# Mutating a minibinder against a Clostridium Imm43 family immunity protein

The target was an Imm43 family immunity protein from Clostridium.

Target sequence: MNYFTLQYDMKKYERNGVMAYHSELYGIGMHDIIRGNHLYNWDKRITFNYTPDNGSEITDYICNDFRWLIVSNKFREAFENAHMTGIQYLPLSIINKETGIALGEYYVANICNLIEAVDMGQSEYIELMPGKYVFASFAVKEDKINSFDIFRLKEYNVSILLSEKFKNIIKINKLTGFNFTKVKVV

Starting binder sequence: MKVEFRFHFAGQDISVSLDASEYDDEFIDELLEKVRAVAEETGSLNEAQLERLLAFIRRELTALR

Here is the predicted structure of the unmutated complex.
């Protein structure tokens, strides 16, 4: 079965896509979104800002300085209609700094599946300190991931992995801003 | 303070230690030299694999500055 890592589509949107920068966070830290935990202290007044001169094309995945998976309501509806589990949708505002007007409905997609699945022997990495890895490449164990459609890796929790089913829902619904890289599965 | 860097690349383990004062270009160059020396001493990586490892180290440590 095929699995993919998820990135923002830099090739298509680097110059023209909206790029959001954090503003008011109301006590939420950048790394609270990558730990696999359901959040109970989220404040919907959380804001990011953008400047249209730096990019004004609106996408379903909004590029941002925290590398959070910030998604449109179209994304949310597509995956809720598909009965997809493992995502907590956390509302926020993305404000045009010049006009004060918010983009439509946007959410942080907080992924609540954190799975220990990396095959370290078949991966290439630096261990910067005990238990802290940066990967040049990684392989994942199929038997650890085969029941999940979207998840993070415990060994490398900045990475978001998707099943082919998840990727196909993005493509069928023509959701914009997503890039996929096939993952080595063992 | 000495910091140990461990690398797993092309199925091989490489470990080096350096004094970590600043992550400047001099530190990165010293790290790359030590990794090359260890890899060459052990004969564990071919030239292409070694160059790929060194490029990866430079990229990641430059991003940390």
């Amino acid at each position: 079965m095929n699995y993919f890592t998820l990135q923002y589509d830099m090739k298509k949107y680097e110059r023209n896509g909206v790029m959001a920068y954090h503003s008011e966070l109301y006590g939420i830290g950048m790394h609270d979104i990558i730990r696999g935990n359901h959040l109970y202290n989220w404040d919907k007044r959380i804001t990011f800002n953008y400047t249209p001169d730096n990019g004004s094309e609106i996408t379903d995945y909004i590029c941002n300085d925290f590398r959070w998976l910030i998604v449109s309501n179209k994304f949310r509806e597509a995956f809720e209609n598909a009965h997809m589990t493992g995502i907590q949708y956390l509302p926020l505002s993305i404000i045009n700094k010049e006009t004060g007007i918010a983009l439509g409905e946007y959410y942080v997609a907080n992924i609540c599946n954190l799975i220990e699945a990396v095959d370290m022997g078949q991966s290439e990495y630096i261990e910067l300190m005990p238990g802290k890895y940066v990967f040049a490449s990684f392989a994942v164990k199929e038997d650890k991931i085969n029941s999940f459609d979207i998840f993070r890796l415990k060994e490398y929790n900045v990475s978001i992995l998707l099943s082919e089913k998840f990727k196909n829902i993005i493509k069928i619904n023509k959701l914009t801003g997503f890039n996929f890289t096939k993952v080595k599965v063992v | 303070m000495k910091v140990e860097f461990r690398f797993h690349f092309a199925g091989q383990d490489i470990s080096v230690s350096l004094d970590a004062s600043e992550y400047d270009d001099e530190f990165i160059d010293e790290l790359l030299e030590k990794v090359r020396a260890v890899a060459e001493e052990t004969g564990s990586l071919n030239e292409a694999q070694l160059e790929r490892l060194l490029a990866f180290i430079r990229r990641e440590l430059t991003a940390l500055r």

None of these binders was made or assayed; all structures and binding effects were predicted.

## Round 1: F9E

The F9E variant was predicted to bind far more weakly than the starting design. In the binder's first strand, F9 had rested against target E124 and A136; with glutamate there, no reliable binding arrangement emerged. Replacing a nonpolar ring with a negative charge beside the acidic E124 probably cost packing and added repulsion. F9 was retained.

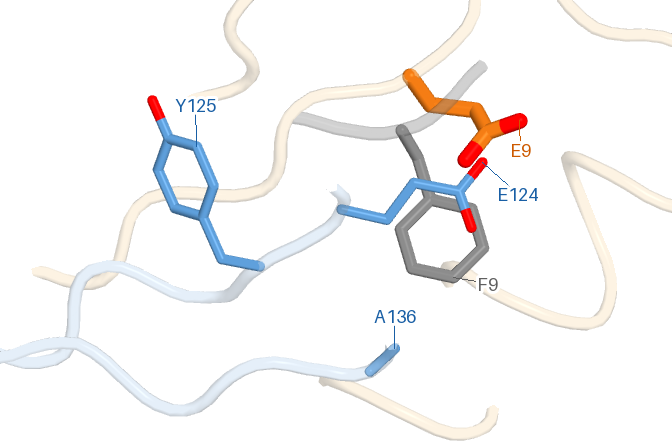
F9E overlaid on the earlier design's pose, with the old side chain gray, the new one orange, and target E124, Y125 and A136 blue. Only one of the repeated predictions is pictured each time, with dashes for its possible hydrogen bonds; the text counts only contacts that most of the models share.

## Round 2: F5Y

Compared with the starting design, F5Y was judged better in predicted binding. F5, in the first strand, had grazed target E127 and L128. The tyrosine grazed only E127, and binder E60 lost contact with target I126. These changes did not explain the gain. The variant became the working design.

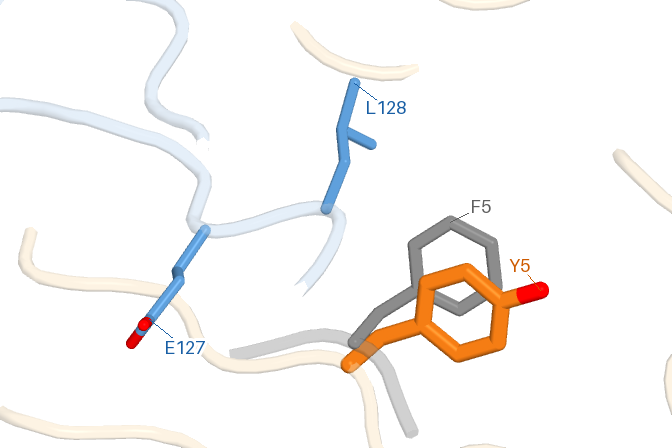
F5Y beside target E127 and L128.

## Round 3: F9L, A10Q and F56K

Between the working design and the variant carrying F9L, A10Q and F56K, the better predicted binder was the working design. L9 kept target E124 but lost A136, while Q10 lost the binder loop's backbone hydrogen bond to E124. F56, in the second helix, had covered target Y125, I126, V134, F135 and A136; lysine packed only against V134 and hydrogen-bonded to the F135 backbone.

The binder shifted, making some new contacts but breaking the salt bridge from its R52 to target E124. No single mutation could be blamed, and all were dropped.

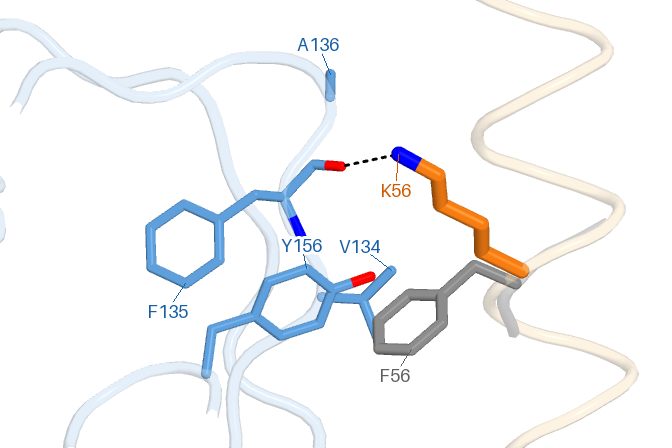
F56K near target V134, F135, A136 and Y156, with the old binder overlaid on the new pose.

## Round 4: F9R

F9R was marked as probably a far worse binder and was discarded. The ring's contacts with target E124 and A136 gave way to a complex that could not be modelled with confidence. Although arginine could in principle pair with E124, neither charge had suited this position, suggesting that packing mattered more.

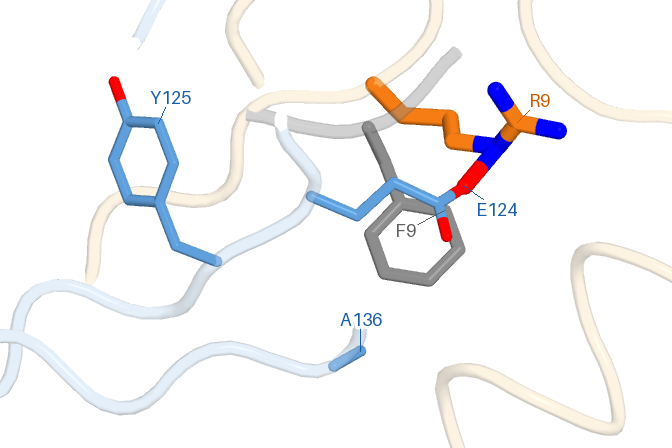
F9R beside target E124, Y125 and A136.

## Round 5: A10G

The A10G variant was expected to bind on par with the working design. Glycine preserved the loop's hydrogen bond to target E124, a backbone interaction that needs no side chain, although binder F56 lost contact with target Y125. The alanine methyl group apparently contributed little. A10 stayed.

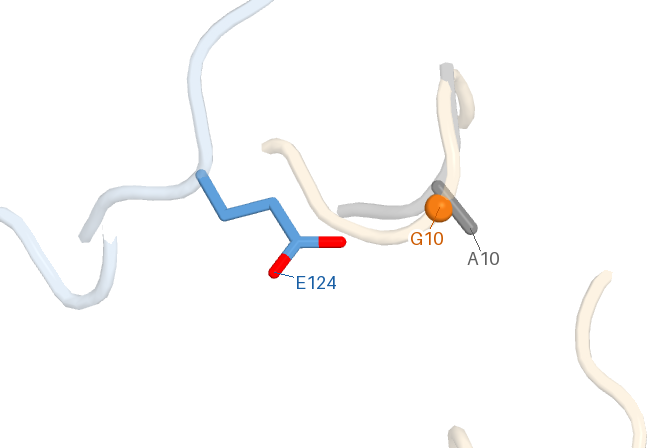
A10G beside target E124.

## Round 6: F9Y

When F9Y was assessed against the working design, its predicted binding was far worse. Tyrosine still lay against target E124 but lost A136, and the salt bridge between binder R52 and target E124 disappeared. The added hydroxyl may have been poorly accommodated, displacing the ring from the small nonpolar A136. The mutation was rejected.

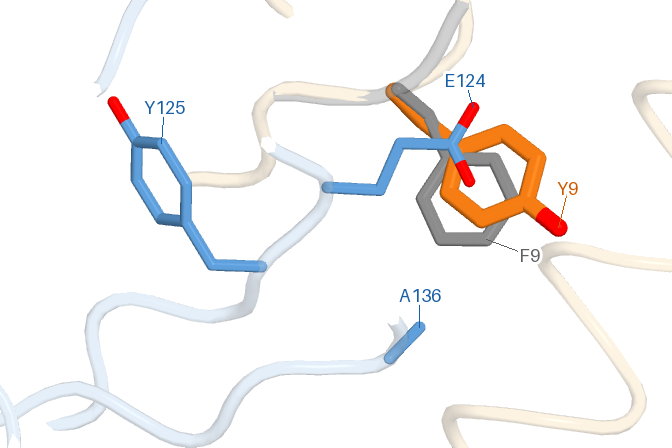
F9Y with target E124, Y125 and A136.

## Round 7: F9W

Of the working design and the F9W variant, the stronger predicted binder was the variant. Tryptophan maintained both of phenylalanine's contacts, target E124 and A136, while binder F56 no longer reached target Y125. The broader indole ring plausibly covered the same patch more fully, without a charge or a projecting hydroxyl. F9W joined F5Y in the working design.

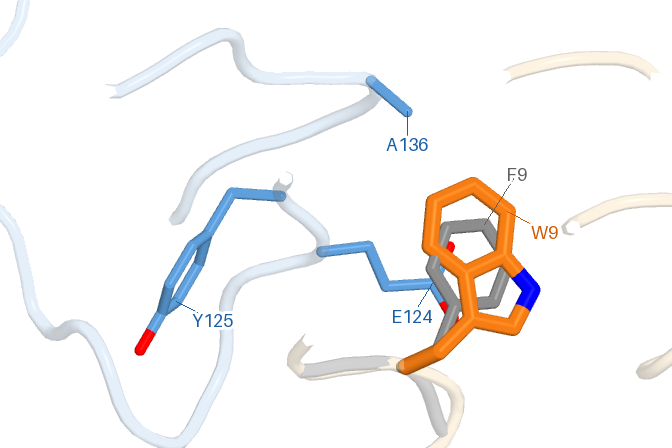
F9W with target E124, Y125 and A136.

## Round 8: L61F

L61F was computed to be a roughly neutral change. In the binder's second helix, L61 had only brushed target L128. Phenylalanine settled against both I126 and L128, and binder L64 also came to rest on L128. The extra nonpolar contact brought no evident advantage, so L61 remained.

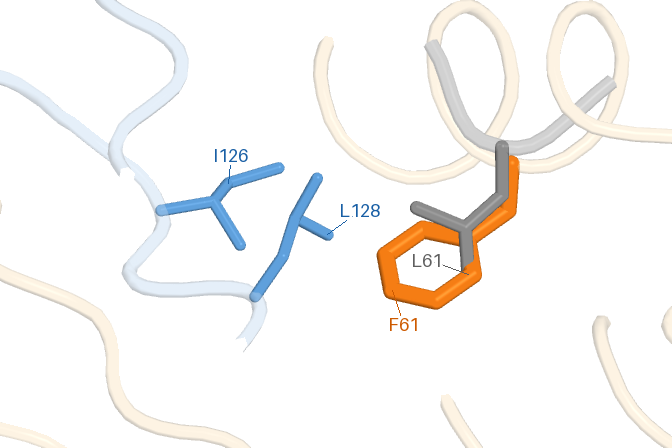
L61F beside target I126 and L128.

## Round 9: A10E, Y23W and L61I

The variant combining A10E, Y23W and L61I was predicted to bind more weakly than the working design. E10 kept the backbone hydrogen bond to target E124 but brought a like charge close to it. Binder Y23, in a loop, had grazed target L128, whereas W23 made no stable contact; I61 stayed as marginal as L61. Repulsion was a plausible cause, though A10E was not examined alone. None was carried forward.

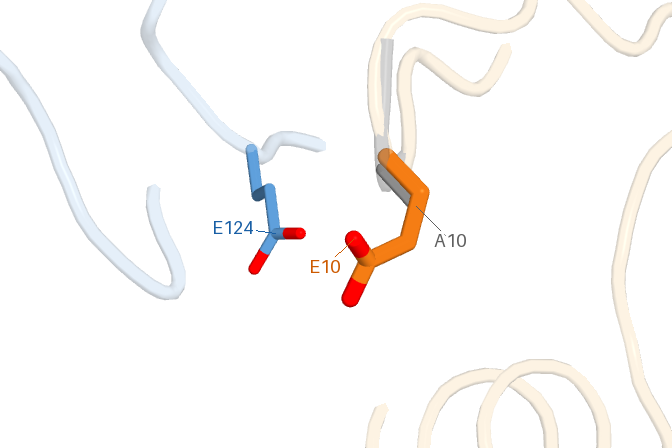
A10E beside target E124.

## Round 10: R6Y, H8Y and L64I

Set against the working design, the R6Y, H8Y and L64I variant was judged worse in modelled binding. Binder positions 6 and 8 kept their strand-pairing backbone hydrogen bonds to target E127 and Y125, and Y8, like histidine, hydrogen-bonded to target G121. Y6 gained packing against target Y125 but gave up arginine's salt bridge with E127. I64, like leucine, only skimmed target L128. The lost charge pair may have mattered, but the effects could not be separated. All were set aside.

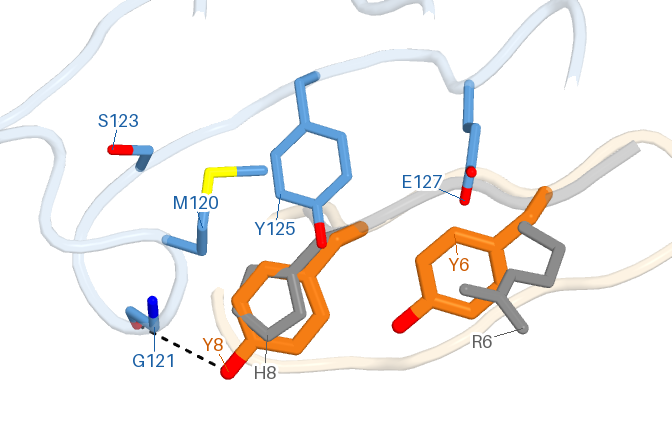
H8Y and R6Y with target M120, G121, S123, Y125 and E127.

## Round 11: V3Q

Between V3Q and the working design, the prediction favored neither. V3, in the binder's first strand, had made no lasting target contact, whereas glutamine hydrogen-bonded to the backbone of target L128. Such a bond may do little more than replace one with water. The mutation was not adopted in this round.

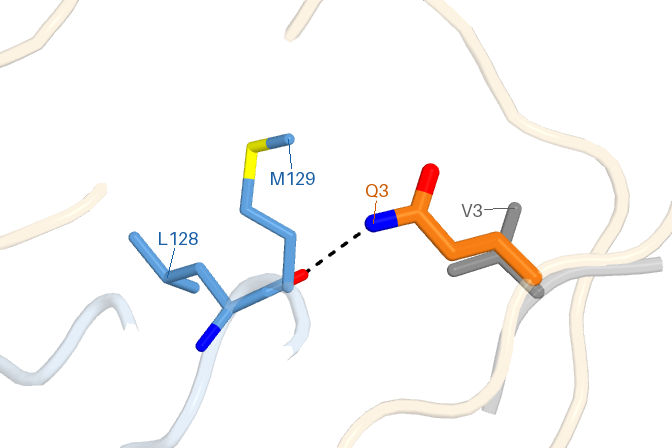
V3Q near target L128 and M129.

## Round 12: Y5L

Y5L registered as probably neutral for binding. Tyrosine had lightly touched target E127 and L128, while leucine packed against L128. An aromatic ring therefore seemed dispensable here, but the working design kept Y5.

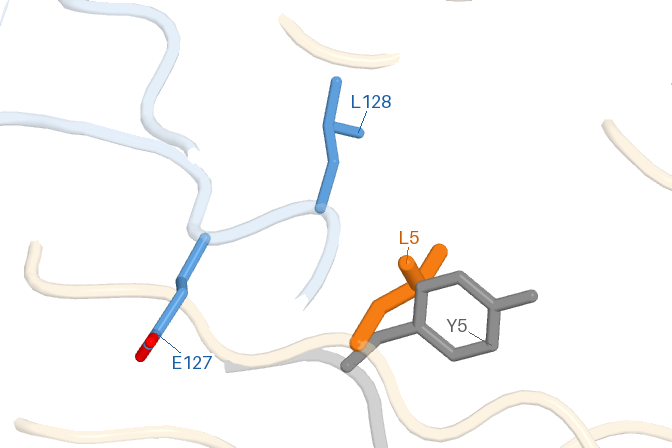
Y5L beside target E127 and L128.

## Round 13: Y5R

The Y5R variant was expected to show weaker binding than the working design. In place of tyrosine's glancing contacts, arginine hydrogen-bonded to the backbone of target L128. Binder Y23 did likewise, and binder V3 and R6 gained contacts with target P130 and E127, respectively. These additions did not explain the decline, although a charge beside the nonpolar L128 may have been costly. Y5 stayed.

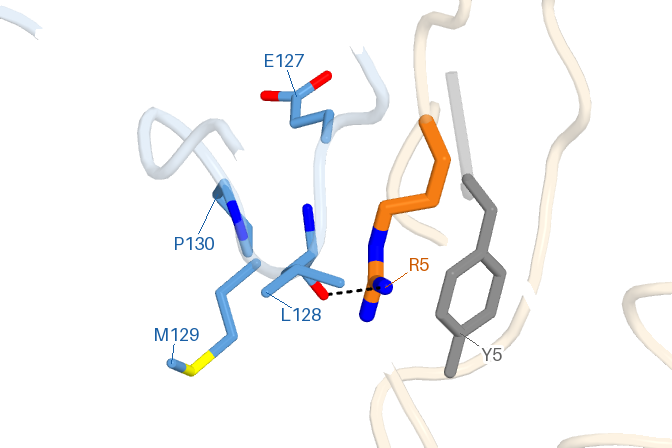
Y5R with target E127, L128, M129 and P130.

## Round 14: F56E

F56E was weighed against the working design, and its computed binding was worse. Phenylalanine had spanned target I126, V134, F135 and A136; glutamate kept only V134, adding packing and a hydrogen bond with target Y156. The binder moved, gaining contacts through Y5 and L45 but losing its R52 salt bridge and the contact of its E60 with target V134. A carboxylate probably suited this hydrophobic patch poorly, and F56 was retained.

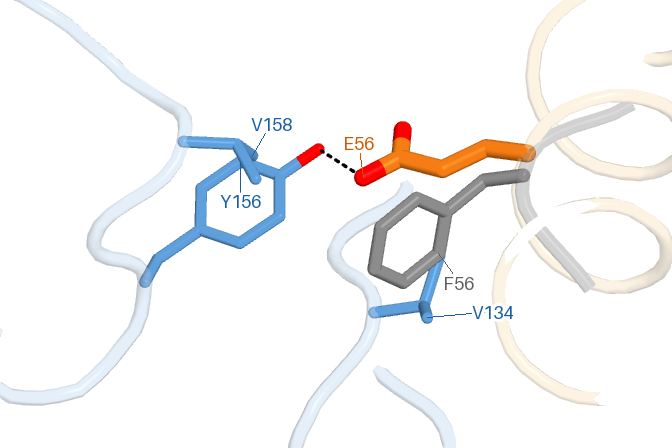
F56E near target V134, Y156 and V158, with the old binder overlaid on the new pose.

## Round 15: H8L

Of the H8L variant and the working design, the better predicted binder was the working design, by a wide margin. Leucine preserved the packing against target G121 and Y125 and the backbone pairing with Y125. It could not, however, reproduce histidine's side-chain hydrogen bond to the G121 backbone, which suggested that this bond was important. H8 remained.

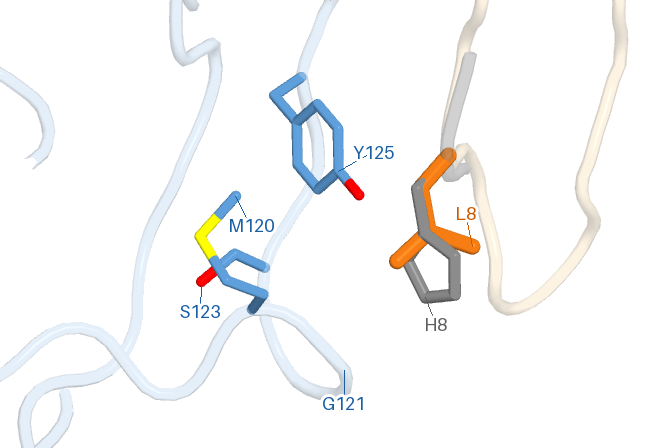
H8L with target M120, G121, S123 and Y125.

## Round 16: V3Q, F7I and L64M

The combination of V3Q, F7I and L64M was marked as probably a better binder. Q3 hydrogen-bonded to the backbone of target L128 and lay against M129, contacts that valine had lacked. I7 rested on target I126, as F7 had, and M64 turned a glancing contact with target L128 into packing. Binder Y5 and I57 also gained packing against target L128 and I126, respectively.

A closer fit around these two nonpolar residues may have helped. V3Q alone had been neutral and the others were not isolated, so the credit belonged to the set. All three entered the working design.

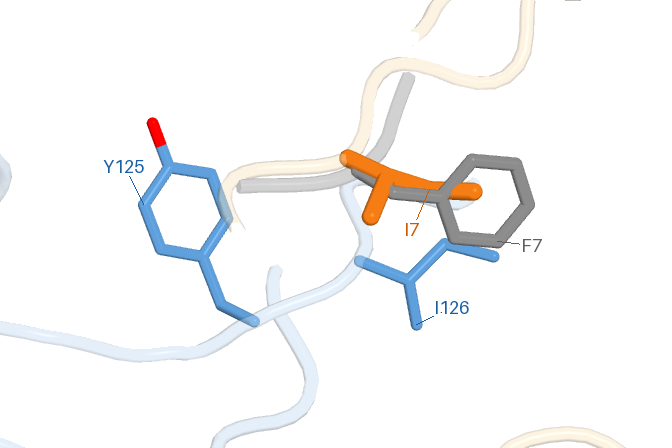
F7I beside target Y125 and I126.

## Round 17: F56Y

The F56Y variant was predicted to bind less strongly than the working design. Tyrosine retained target V134, F135 and A136 and added a hydrogen bond to the V134 backbone, while binder M64 also reached V134. Like lysine and glutamate before it, however, tyrosine lost target I126. The new bond apparently did not repay the lost nonpolar packing, and F56 was kept.

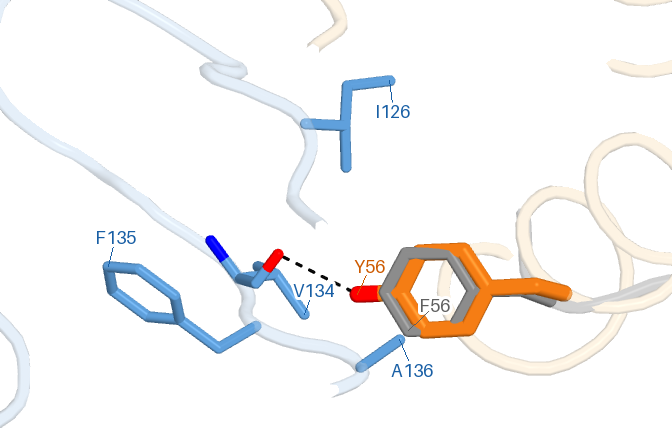
F56Y with target I126, V134, F135 and A136.

## The final design: V3Q, F5Y, F7I, F9W and L64M

The best design overall came from round 16. It was predicted to bind far better than the starting design, and its interface was modelled with confidence.

Final binder sequence: MKQEYRIHWAGQDISVSLDASEYDDEFIDELLEKVRAVAEETGSLNEAQLERLLAFIRRELTAMR

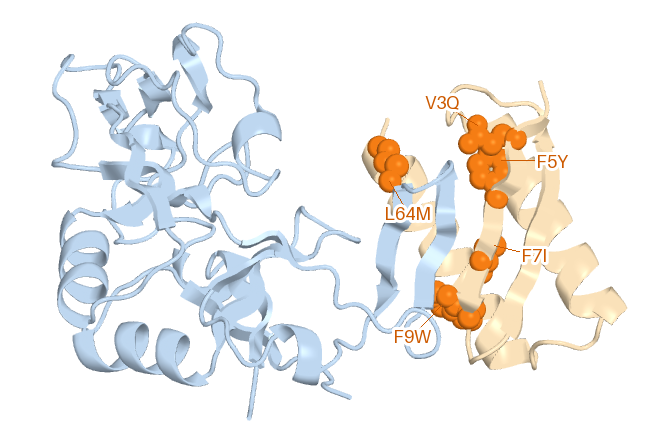
The final complex, with the target pale blue, the binder pale orange and the side chains that differ from the start as orange spheres.

The predictions favored a binder strand paired with target Y125 and E127 through the backbones of positions 8 and 6, supported by two aromatic side chains. Tryptophan served best at binder position 9, against target E124 and A136, and phenylalanine at position 56, across target I126, V134, F135 and A136. Histidine was preferred at position 8, where it hydrogen-bonded to target G121. Target E124 was also held by a salt bridge from binder R52 and by the backbone of position 10, where alanine or glycine sufficed. Around target I126 and L128, largely nonpolar side chains suited binder positions 5, 7, 57, 61 and 64, with Q3 adding a hydrogen bond.

The predictions disfavored charged residues or tyrosine at binder positions 9 and 56, leucine at 8 and arginine at 5. Less certainly, since these came only in combinations, they also argued against an acid at position 10 and against replacing R6.